# Side-chain replacements in a minibinder against a MerR regulatory family protein

This site on a MerR regulatory family protein posed a problem of mixed chemistry. Its largely helical surface set arginines, histidines, serines and an aspartate beside small nonpolar patches. Covering polar groups strips them of water, a cost that a binder must repay with close packing or well-placed polar partners.

Target sequence: MRAAYARRMAACSEPLLRIGALAQQTGASVRSIRHYDAHGLLTSSRSANGYRVFPHACVAQVRQIQRLIATGFNLDEILGFPDCMRLVEGAQMCPETAQAHRARLQLIERQLADLERRRARLSATLAQAAPDARAATSSAAQTTRRKRAR

Starting binder, 65 residues: GELERLEALYDILKAELSKVHRALLEFSGSKKSRRYKELKRARRRLSREMNAVFHRIYDVERAAQ

Backbone model:
């Protein structure tokens, strides 16, 4: 049975959670949970009293979203992941997301290379300034050198 | 003020993103088509804009404390 089917079936067997309970169980703020729900990452409904409610499976979903964000994915990328990646807490990578992980790694490596080039350029500038600062200090050393040459 | 304007913008972006989500869910054509790719691009753009507004609202609220 596919994870998508399991998610839909599980909603029938557990009490629904109000957003405050979901926040408490996941450590996410209420604002973040609303934000994830607004992106379409969660499954919510309304209770008879109008409160937003979530299946218990959303606890794992929120925790997995938090983990994927910490890994460096944005919410748009997470929306495009298959259920095996979005709905299974602790999933590191599914075969279907291998290309997305490789693409993200490549992007990060390009950013690191650019930062390294910027660091090297700054280091070279500072090395030239250090001889200039030493040259300014070396006005006294050039005076000493002039004395020797005399 | 600024917070009220940002919250209104967030609600607009949320509504537009919801429309794009529905269009993608109901899409019946080829997923290689230009229209499908345009919908995915719109989803990406709206998601990024909405996330930026979300963080701006958070920053404004923290500054008011």
């Amino acid at each position: 049975m596919r994870a998508a089917y399991a998610r839909r079936m599980a909603a029938c067997s557990e009490p629904l959670l109000r957003i405050g309970a979901l926040a408490q169980q996941t450590g996410a703020s209420v604002r973040s949970i609303r934000h994830y729900d607004a992106h379409g990452l969660l499954t919510s409904s309304r209770s008879a009293n109008g409160y937003r409610v979530f299946p218990h499976a959303c606890v794992a979903q929120v925790r997995q979203i938090q983990r994927l964000i910490a890994t460096g994915f944005n919410l748009d990328e997470i929306l495009g992941f298959p259920d095996c990646m979005r709905l299974v807490e602790g999933a590191q990578m599914c075969p279907e997301t291998a290309q997305a992980h490789r693409a993200r790694l490549q992007l990060i490596e390009r950013q690191l290379a650019d930062l390294e080039r910027r660091r090297a350029r700054l280091s070279a500038t500072l090395a030239q300034a250090a001889p200039d600062a030493r040259a300014a200090t070396s006005s006294a050393a050039q005076t000493t050198r002039r004395k020797r040459a005399r | 003020g600024e917070l009220e304007r940002l919250e209104a913008l967030y609600d607009i972006l949320k509504a537009e993103l919801s429309k794009v989500h529905r269009a993608l869910l109901e899409f019946s054509g080829s997923k290689k088509s230009r229209r499908y790719k345009e919908l995915k691009r719109a989803r990406r753009r709206l998601s990024r804009e909405m996330n930026a507004v979300f963080h701006r609202i958070y920053d404004v609220e923290r500054a008011a404390q």

All structures and binding outcomes here were computed, and none was measured in an experiment. Each candidate was built from the best design up to that point, called the parent, and compared with it.

## M50Q+Y58Q

Both replacements put glutamine on the binder's second helix. Met50 had rested against the target's His35, Ala38 and His39, while Tyr58 had only grazed its Arg31. With M50Q+Y58Q, predicted binding suffered, and the parent was kept.

The candidate could not be placed reliably on the target. A polar amide may have suited methionine's niche poorly, although the two replacements were not separated.

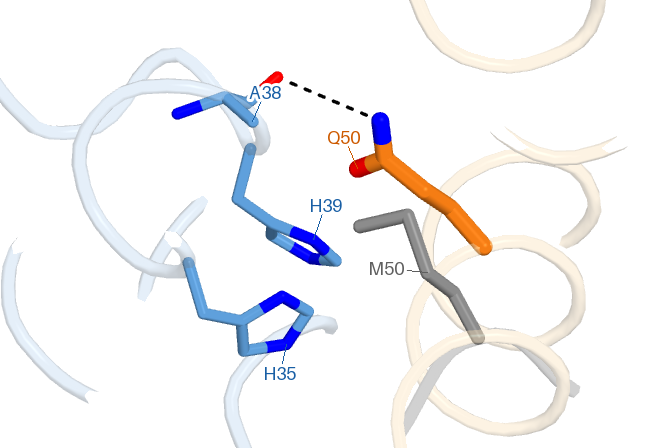
M50Q, with the old side chain in gray, the new one in orange, and target His35, Ala38 and His39 in blue. Here and below, any dashes link polar atoms that lie close in one sampled model; a bond that most other predictions lack is treated as absent in the text.

## F54Y

F54Y added a hydroxyl to Phe54, a second-helix ring that had lain against target Arg31 and His35. The expected effect on affinity was strongly detrimental, so phenylalanine stayed.

No dependable binding geometry emerged. One possible reason was that the ring's seat offered neither room nor a hydrogen-bond partner for the hydroxyl.

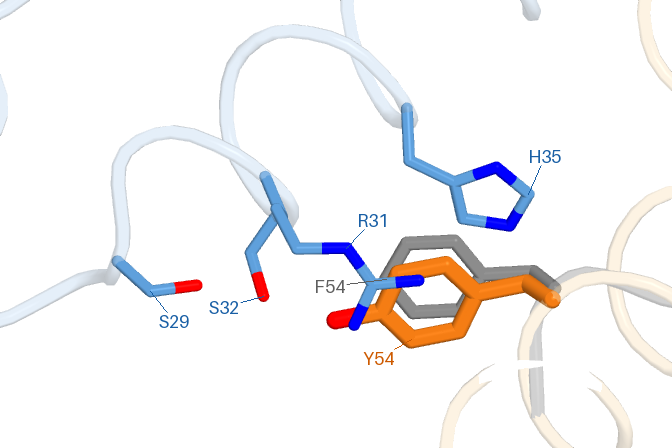
F54Y overlaid on the parent's pose, with target Ser29, Arg31, Ser32 and His35.

## H21N+S47F

His21, on the binder's first helix, had brushed target His39, Gly40 and Leu79. Ser47, on the second, had hydrogen-bonded to target His39 and leaned on Asp76. Against the parent, the H21N+S47F candidate was predicted to bind far more weakly, and it was dropped.

Its placement was uncertain. Phenylalanine could not make serine's hydrogen bond and may have crowded the interface, but H21N could also have contributed.

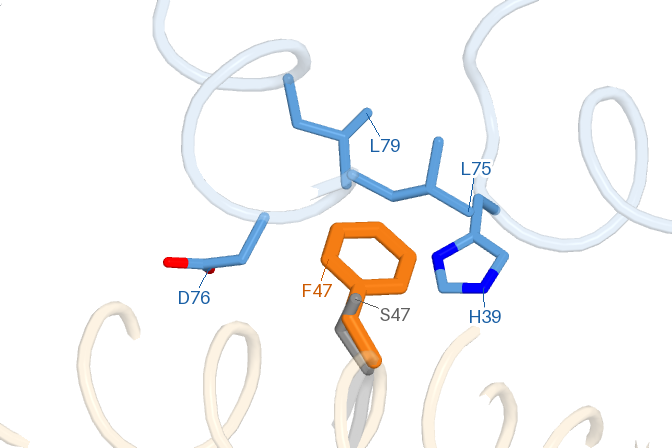
S47F overlaid on the parent's pose, with target His39, Leu75, Asp76 and Leu79.

## L17E

L17E put a carboxylate on the first helix, where Leu17 had sat against target His39. The computed consequence was weakened binding, and the parent stood.

The new contacts could not be established. Partly burying a charge in leucine's place probably cost more than any pairing with the histidine returned.

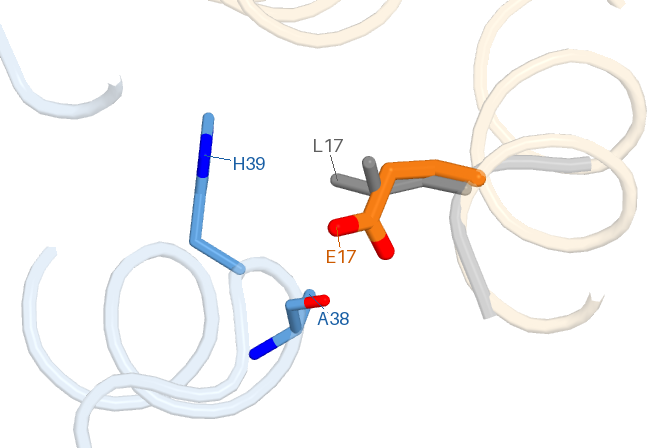
L17E overlaid on the parent's pose, with target Ala38 and His39.

## Y10F+Y58R

Y10F removed the hydroxyl of first-helix Tyr10, which had both hydrogen-bonded to and packed against target His35. Y58R replaced the ring that skimmed target Arg31. The effect on modelled binding was a reduction, and neither was kept.

The model did not settle on an arrangement. Loss of the hydrogen bond was a plausible cause, as was a new positive charge near Arg31.

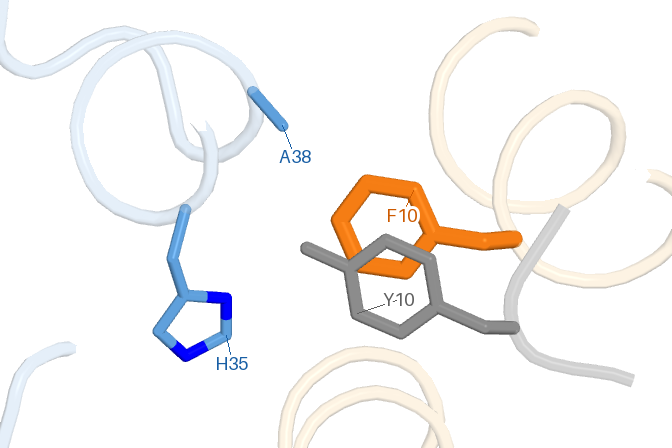
Y10F beside target His35 and Ala38.

## Y58G

Y58G removed the side chain of binder Tyr58, which had made only glancing contact with target Arg31. The resulting complex was predicted to be tighter, and this candidate became the parent.

Gly58 still hardly met Arg31, but the backbone of binder Phe54 gained a hydrogen bond to that arginine. Removing the bulky ring may have let Arg31 approach the helix, outweighing glycine's usual cost to helical stability.

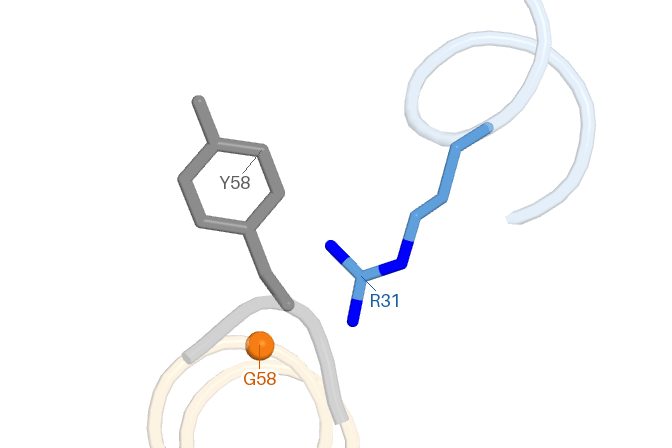
Y58G beside target Arg31.

## K14A+N51T

In the new parent, first-helix Lys14 had packed against target Ala38, while second-helix Asn51 had hydrogen-bonded to target His35 and contacted Leu75. With K14A+N51T, predicted binding improved, and both replacements were carried forward.

Thr51 kept the bond to His35, and Ala14 scarcely reached Ala38. Binder Arg43 gained a salt bridge to target Asp76, although binder His21 lost a hydrogen bond to the target's His39 backbone and Met50 drew away from His35. Removing the lysine may have eased repulsion from target Arg52, its neighbour in the starting complex, but neither replacement was tested alone.

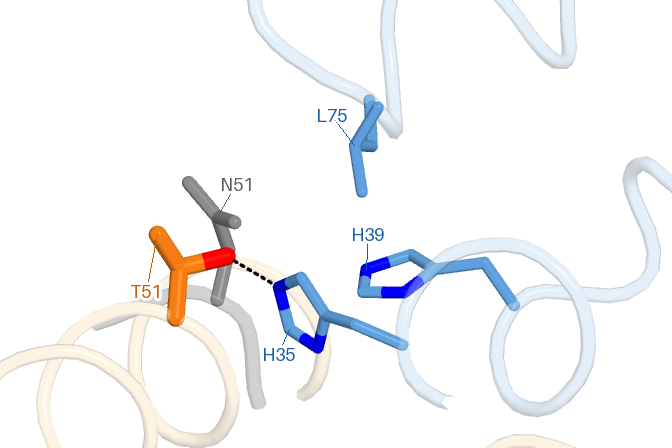
N51T among target His35, His39 and Leu75.

## L17Y+F54R

Binder Leu17 had rested on target His39. Binder Phe54 had covered target Arg31 and His35, with its backbone bonded to the arginine. The expected effect of L17Y+F54R on affinity was severely detrimental, and the parent was retained.

There was no trustworthy complex to inspect. Arginine at position 54 would have faced a like charge in Arg31, a likely penalty, while the tyrosine's share remained unknown.

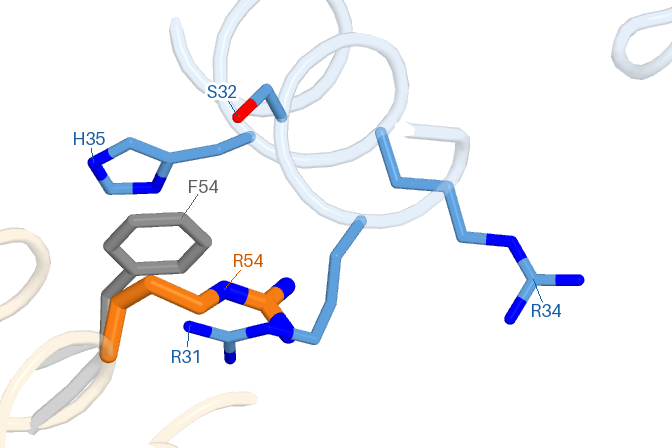
F54R overlaid on the parent's pose, with target Arg31, Ser32, Arg34 and His35.

## Y10N+F54I

This candidate exchanged the binder's aromatic rings around target His35 for smaller side chains. Tyr10 had supplied packing and a hydrogen bond there, and Phe54 had also lain against target Arg31. Compared with the parent, it was predicted to bind much more weakly and was set aside.

Its position on the target was unresolved. Asparagine and isoleucine probably lacked the reach and flat faces of the rings, though the loss could not be divided between them.

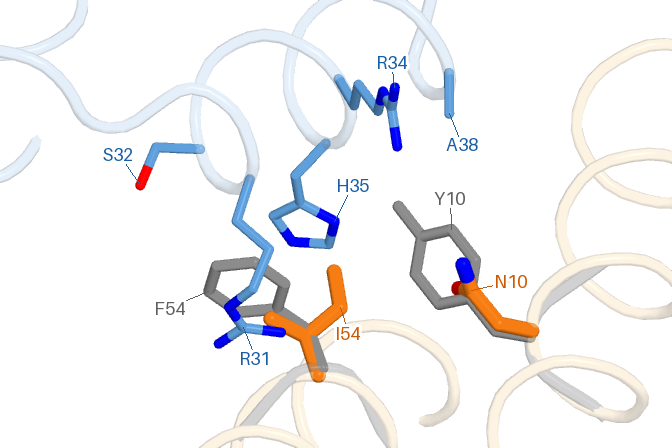
Y10N+F54I overlaid on the parent's pose, with target Arg31, Ser32, Arg34, His35 and Ala38.

## T51Y+G58R

Both replacements enlarged second-helix residues: Thr51, which had hydrogen-bonded to target His35, and Gly58, at the fringe of target Arg31. The computed consequence was greatly weakened binding, so neither was adopted.

Tyr51 made only faint contact with His35, as did Arg58 with Arg31, and the backbone bond from binder Phe54 disappeared. Arg31 gained a salt bridge from binder Glu7 and packing from Ile57, apparently too little to compensate. Tyrosine may have been too long for a hydrogen bond that asparagine and threonine had both made.

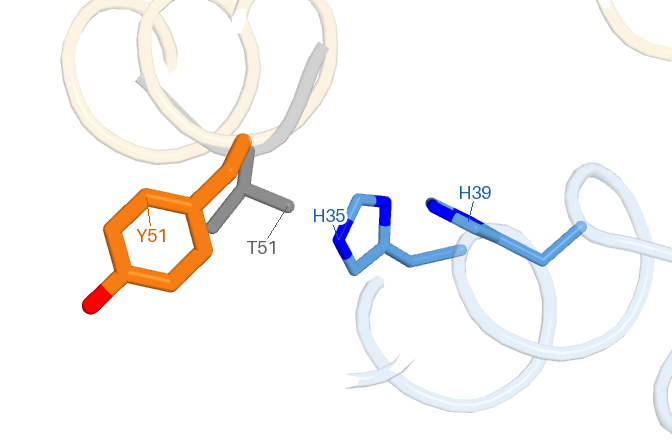
T51Y beside target His35 and His39.

## T51N+F54R

T51N restored asparagine where binder Thr51 had bonded to target His35, and F54R replaced the ring lying across target Arg31 and His35. Judged against the parent, the effect on modelled binding was a large reduction, and the candidate was discarded.

No reliable contacts could be read. Since asparagine had already made the His35 bond in earlier parents, F54R seemed the likelier cause.

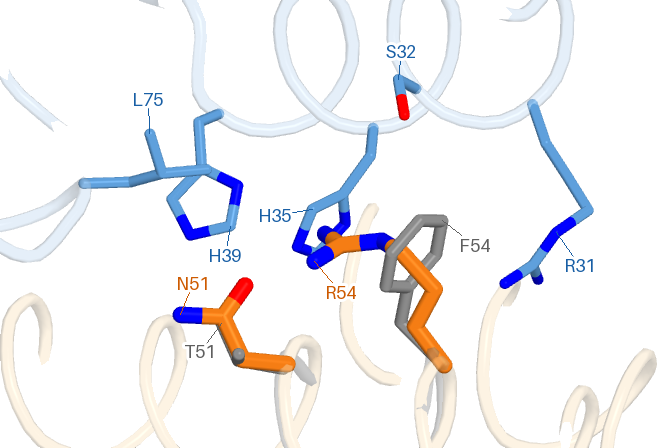
T51N+F54R overlaid on the parent's pose, with target Arg31, Ser32, His35, His39 and Leu75.

## R44K+I57E

On the binder's second helix, Arg44 had leaned on target Asp76, and Ile57 had just reached target Arg31. The complex bearing R44K+I57E was predicted to be about as tight as before, and the parent stayed.

Lys44 kept the contact with Asp76, suggesting that either long, positive side chain could serve. Glu57 remained marginal and formed no salt bridge with Arg31, despite their opposite charges.

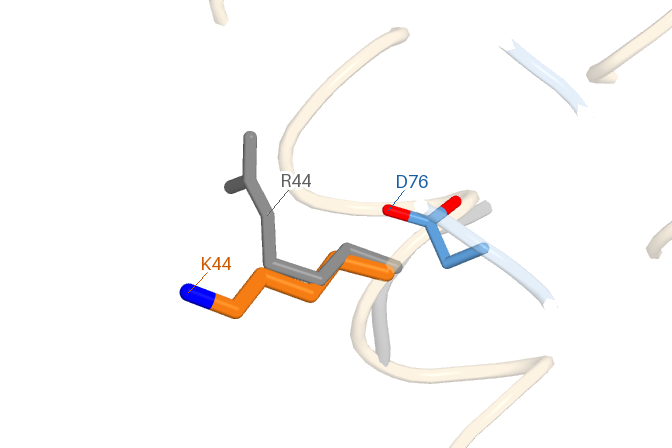
R44K beside target Asp76.

## F54R

Here arginine alone replaced binder Phe54, the ring against target Arg31 and His35. Predicted binding suffered heavily, and the parent was unchanged.

Again the binder found no convincing position. F54R was thus enough by itself for a loss like those in both pairs containing it, probably because it traded aromatic packing for charge repulsion.

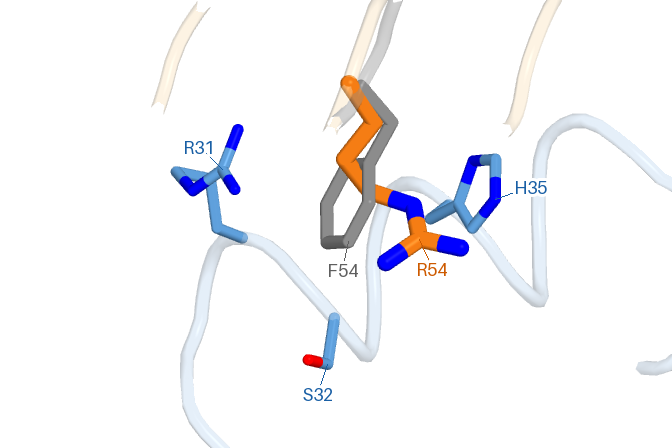
F54R overlaid on the parent's pose, with target Arg31, Ser32 and His35.

## Y10E+L17V

Both replacements shortened first-helix side chains. Tyr10 had held target His35 by packing and a hydrogen bond, and Leu17 had met target His39. The expected effect on affinity was sharply detrimental, and the pair was rejected.

Glu10 found no lasting partner on the target, and Val17 only brushed His39. The first helix appeared to have lost its hold on both histidines, though either replacement might have dominated.

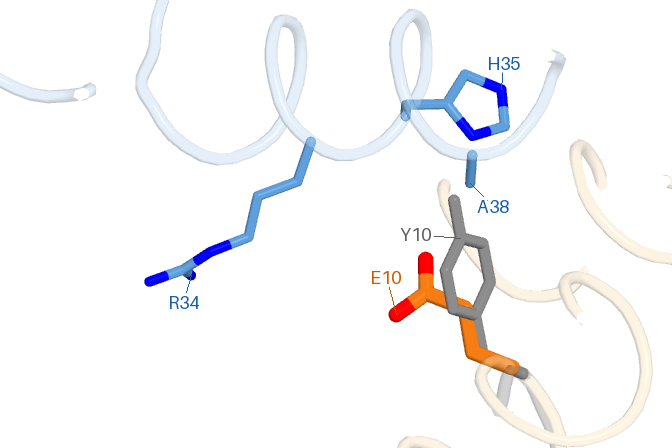
Y10E near target Arg34, His35 and Ala38.

## L17H+G58Q

Histidine replaced binder Leu17, which had packed against target His39, and glutamine replaced Gly58, which had hardly touched target Arg31. The candidate was predicted to bind more tightly than the parent and took its place.

His17 kept the packing against His39, while Gln58 lightly touched target Ser29 and Ser32. Target Arg31 lost its bond to the Phe54 backbone but gained a salt bridge from binder Glu7 and packing from Ile57. Binder Ser47 also settled against His39. The benefit may have come from this broader adjustment, and could not be assigned to either replacement.

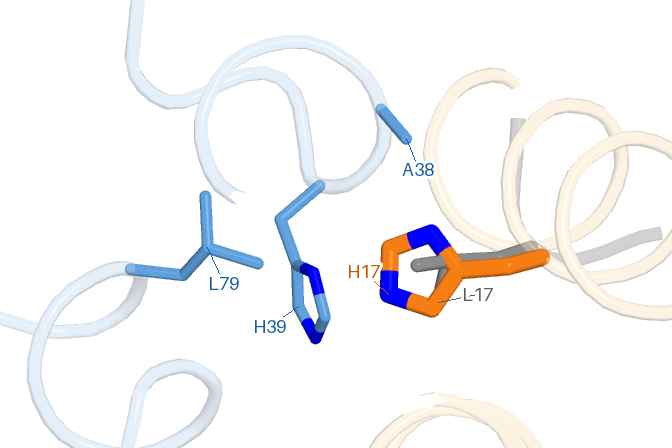
L17H among target Ala38, His39 and Leu79.

## R43W

R43W put an indole on the second helix, where Arg43 had formed a salt bridge with target Asp76 and lain against Leu79. The computed consequence was weakened binding, so arginine was kept.

Trp43 packed against target His39, Asp76 and Leu79, and binder Arg44 took over the salt bridge. However, binder Tyr10, His21 and Ser47 lost their packing against target Ala38, Leu79 and His39, respectively. The large ring may have gained local contact at the expense of the overall fit.

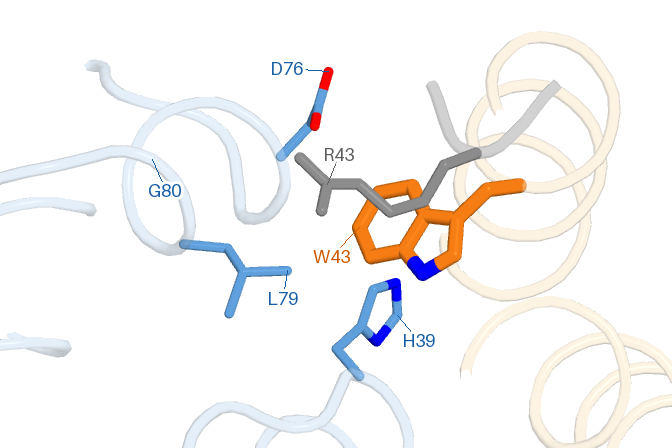
R43W among target His39, Asp76, Leu79 and Gly80.

## K14A+L17H+N51T+Y58Q

The best design overall was the L17H+G58Q candidate, which differed from the start by K14A+L17H+N51T+Y58Q. Its predicted binding was far better than the starting binder's, and its interface was modelled with confidence.

Final sequence: GELERLEALYDILAAEHSKVHRALLEFSGSKKSRRYKELKRARRRLSREMTAVFHRIQDVERAAQ

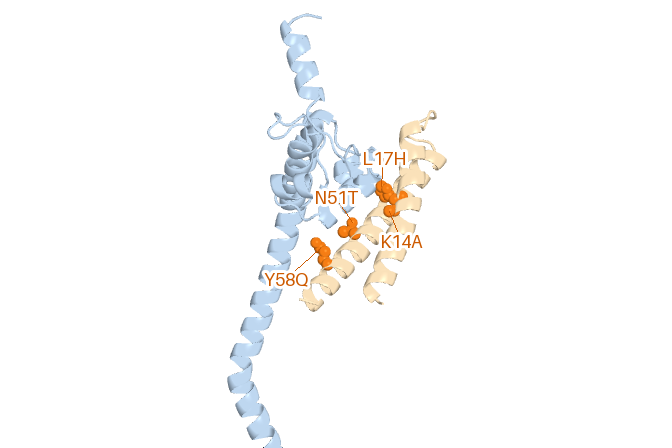
The whole final complex, with the target pale blue, the binder pale orange, and side chains that differ from the start as orange spheres.

## What the target wanted from a binder

The predictions favored aromatic rings around target His35: Tyr10 with its hydrogen bond and, most clearly, Phe54, which also covered target Arg31 and Ser32. Small polar residues, Ser47 and Thr51, bonded to the target's His39 and His35. Met50 and a medium-sized, uncharged residue at position 17, histidine or leucine, packed against His39.

Complementary charges flanked this centre. Binder Glu7 and Glu61 paired with target Arg31, and binder Arg43 with target Asp76, beside arginine or lysine at position 44. The better designs carried alanine at position 14 and glycine or glutamine at 58.

The predictions disfavored tyrosine or arginine at binder position 54, glutamate at 17 and tryptophan at 43. On the weaker evidence of paired replacements, they also argued against large rings at 47 and 51, and against giving up Tyr10 or Met50.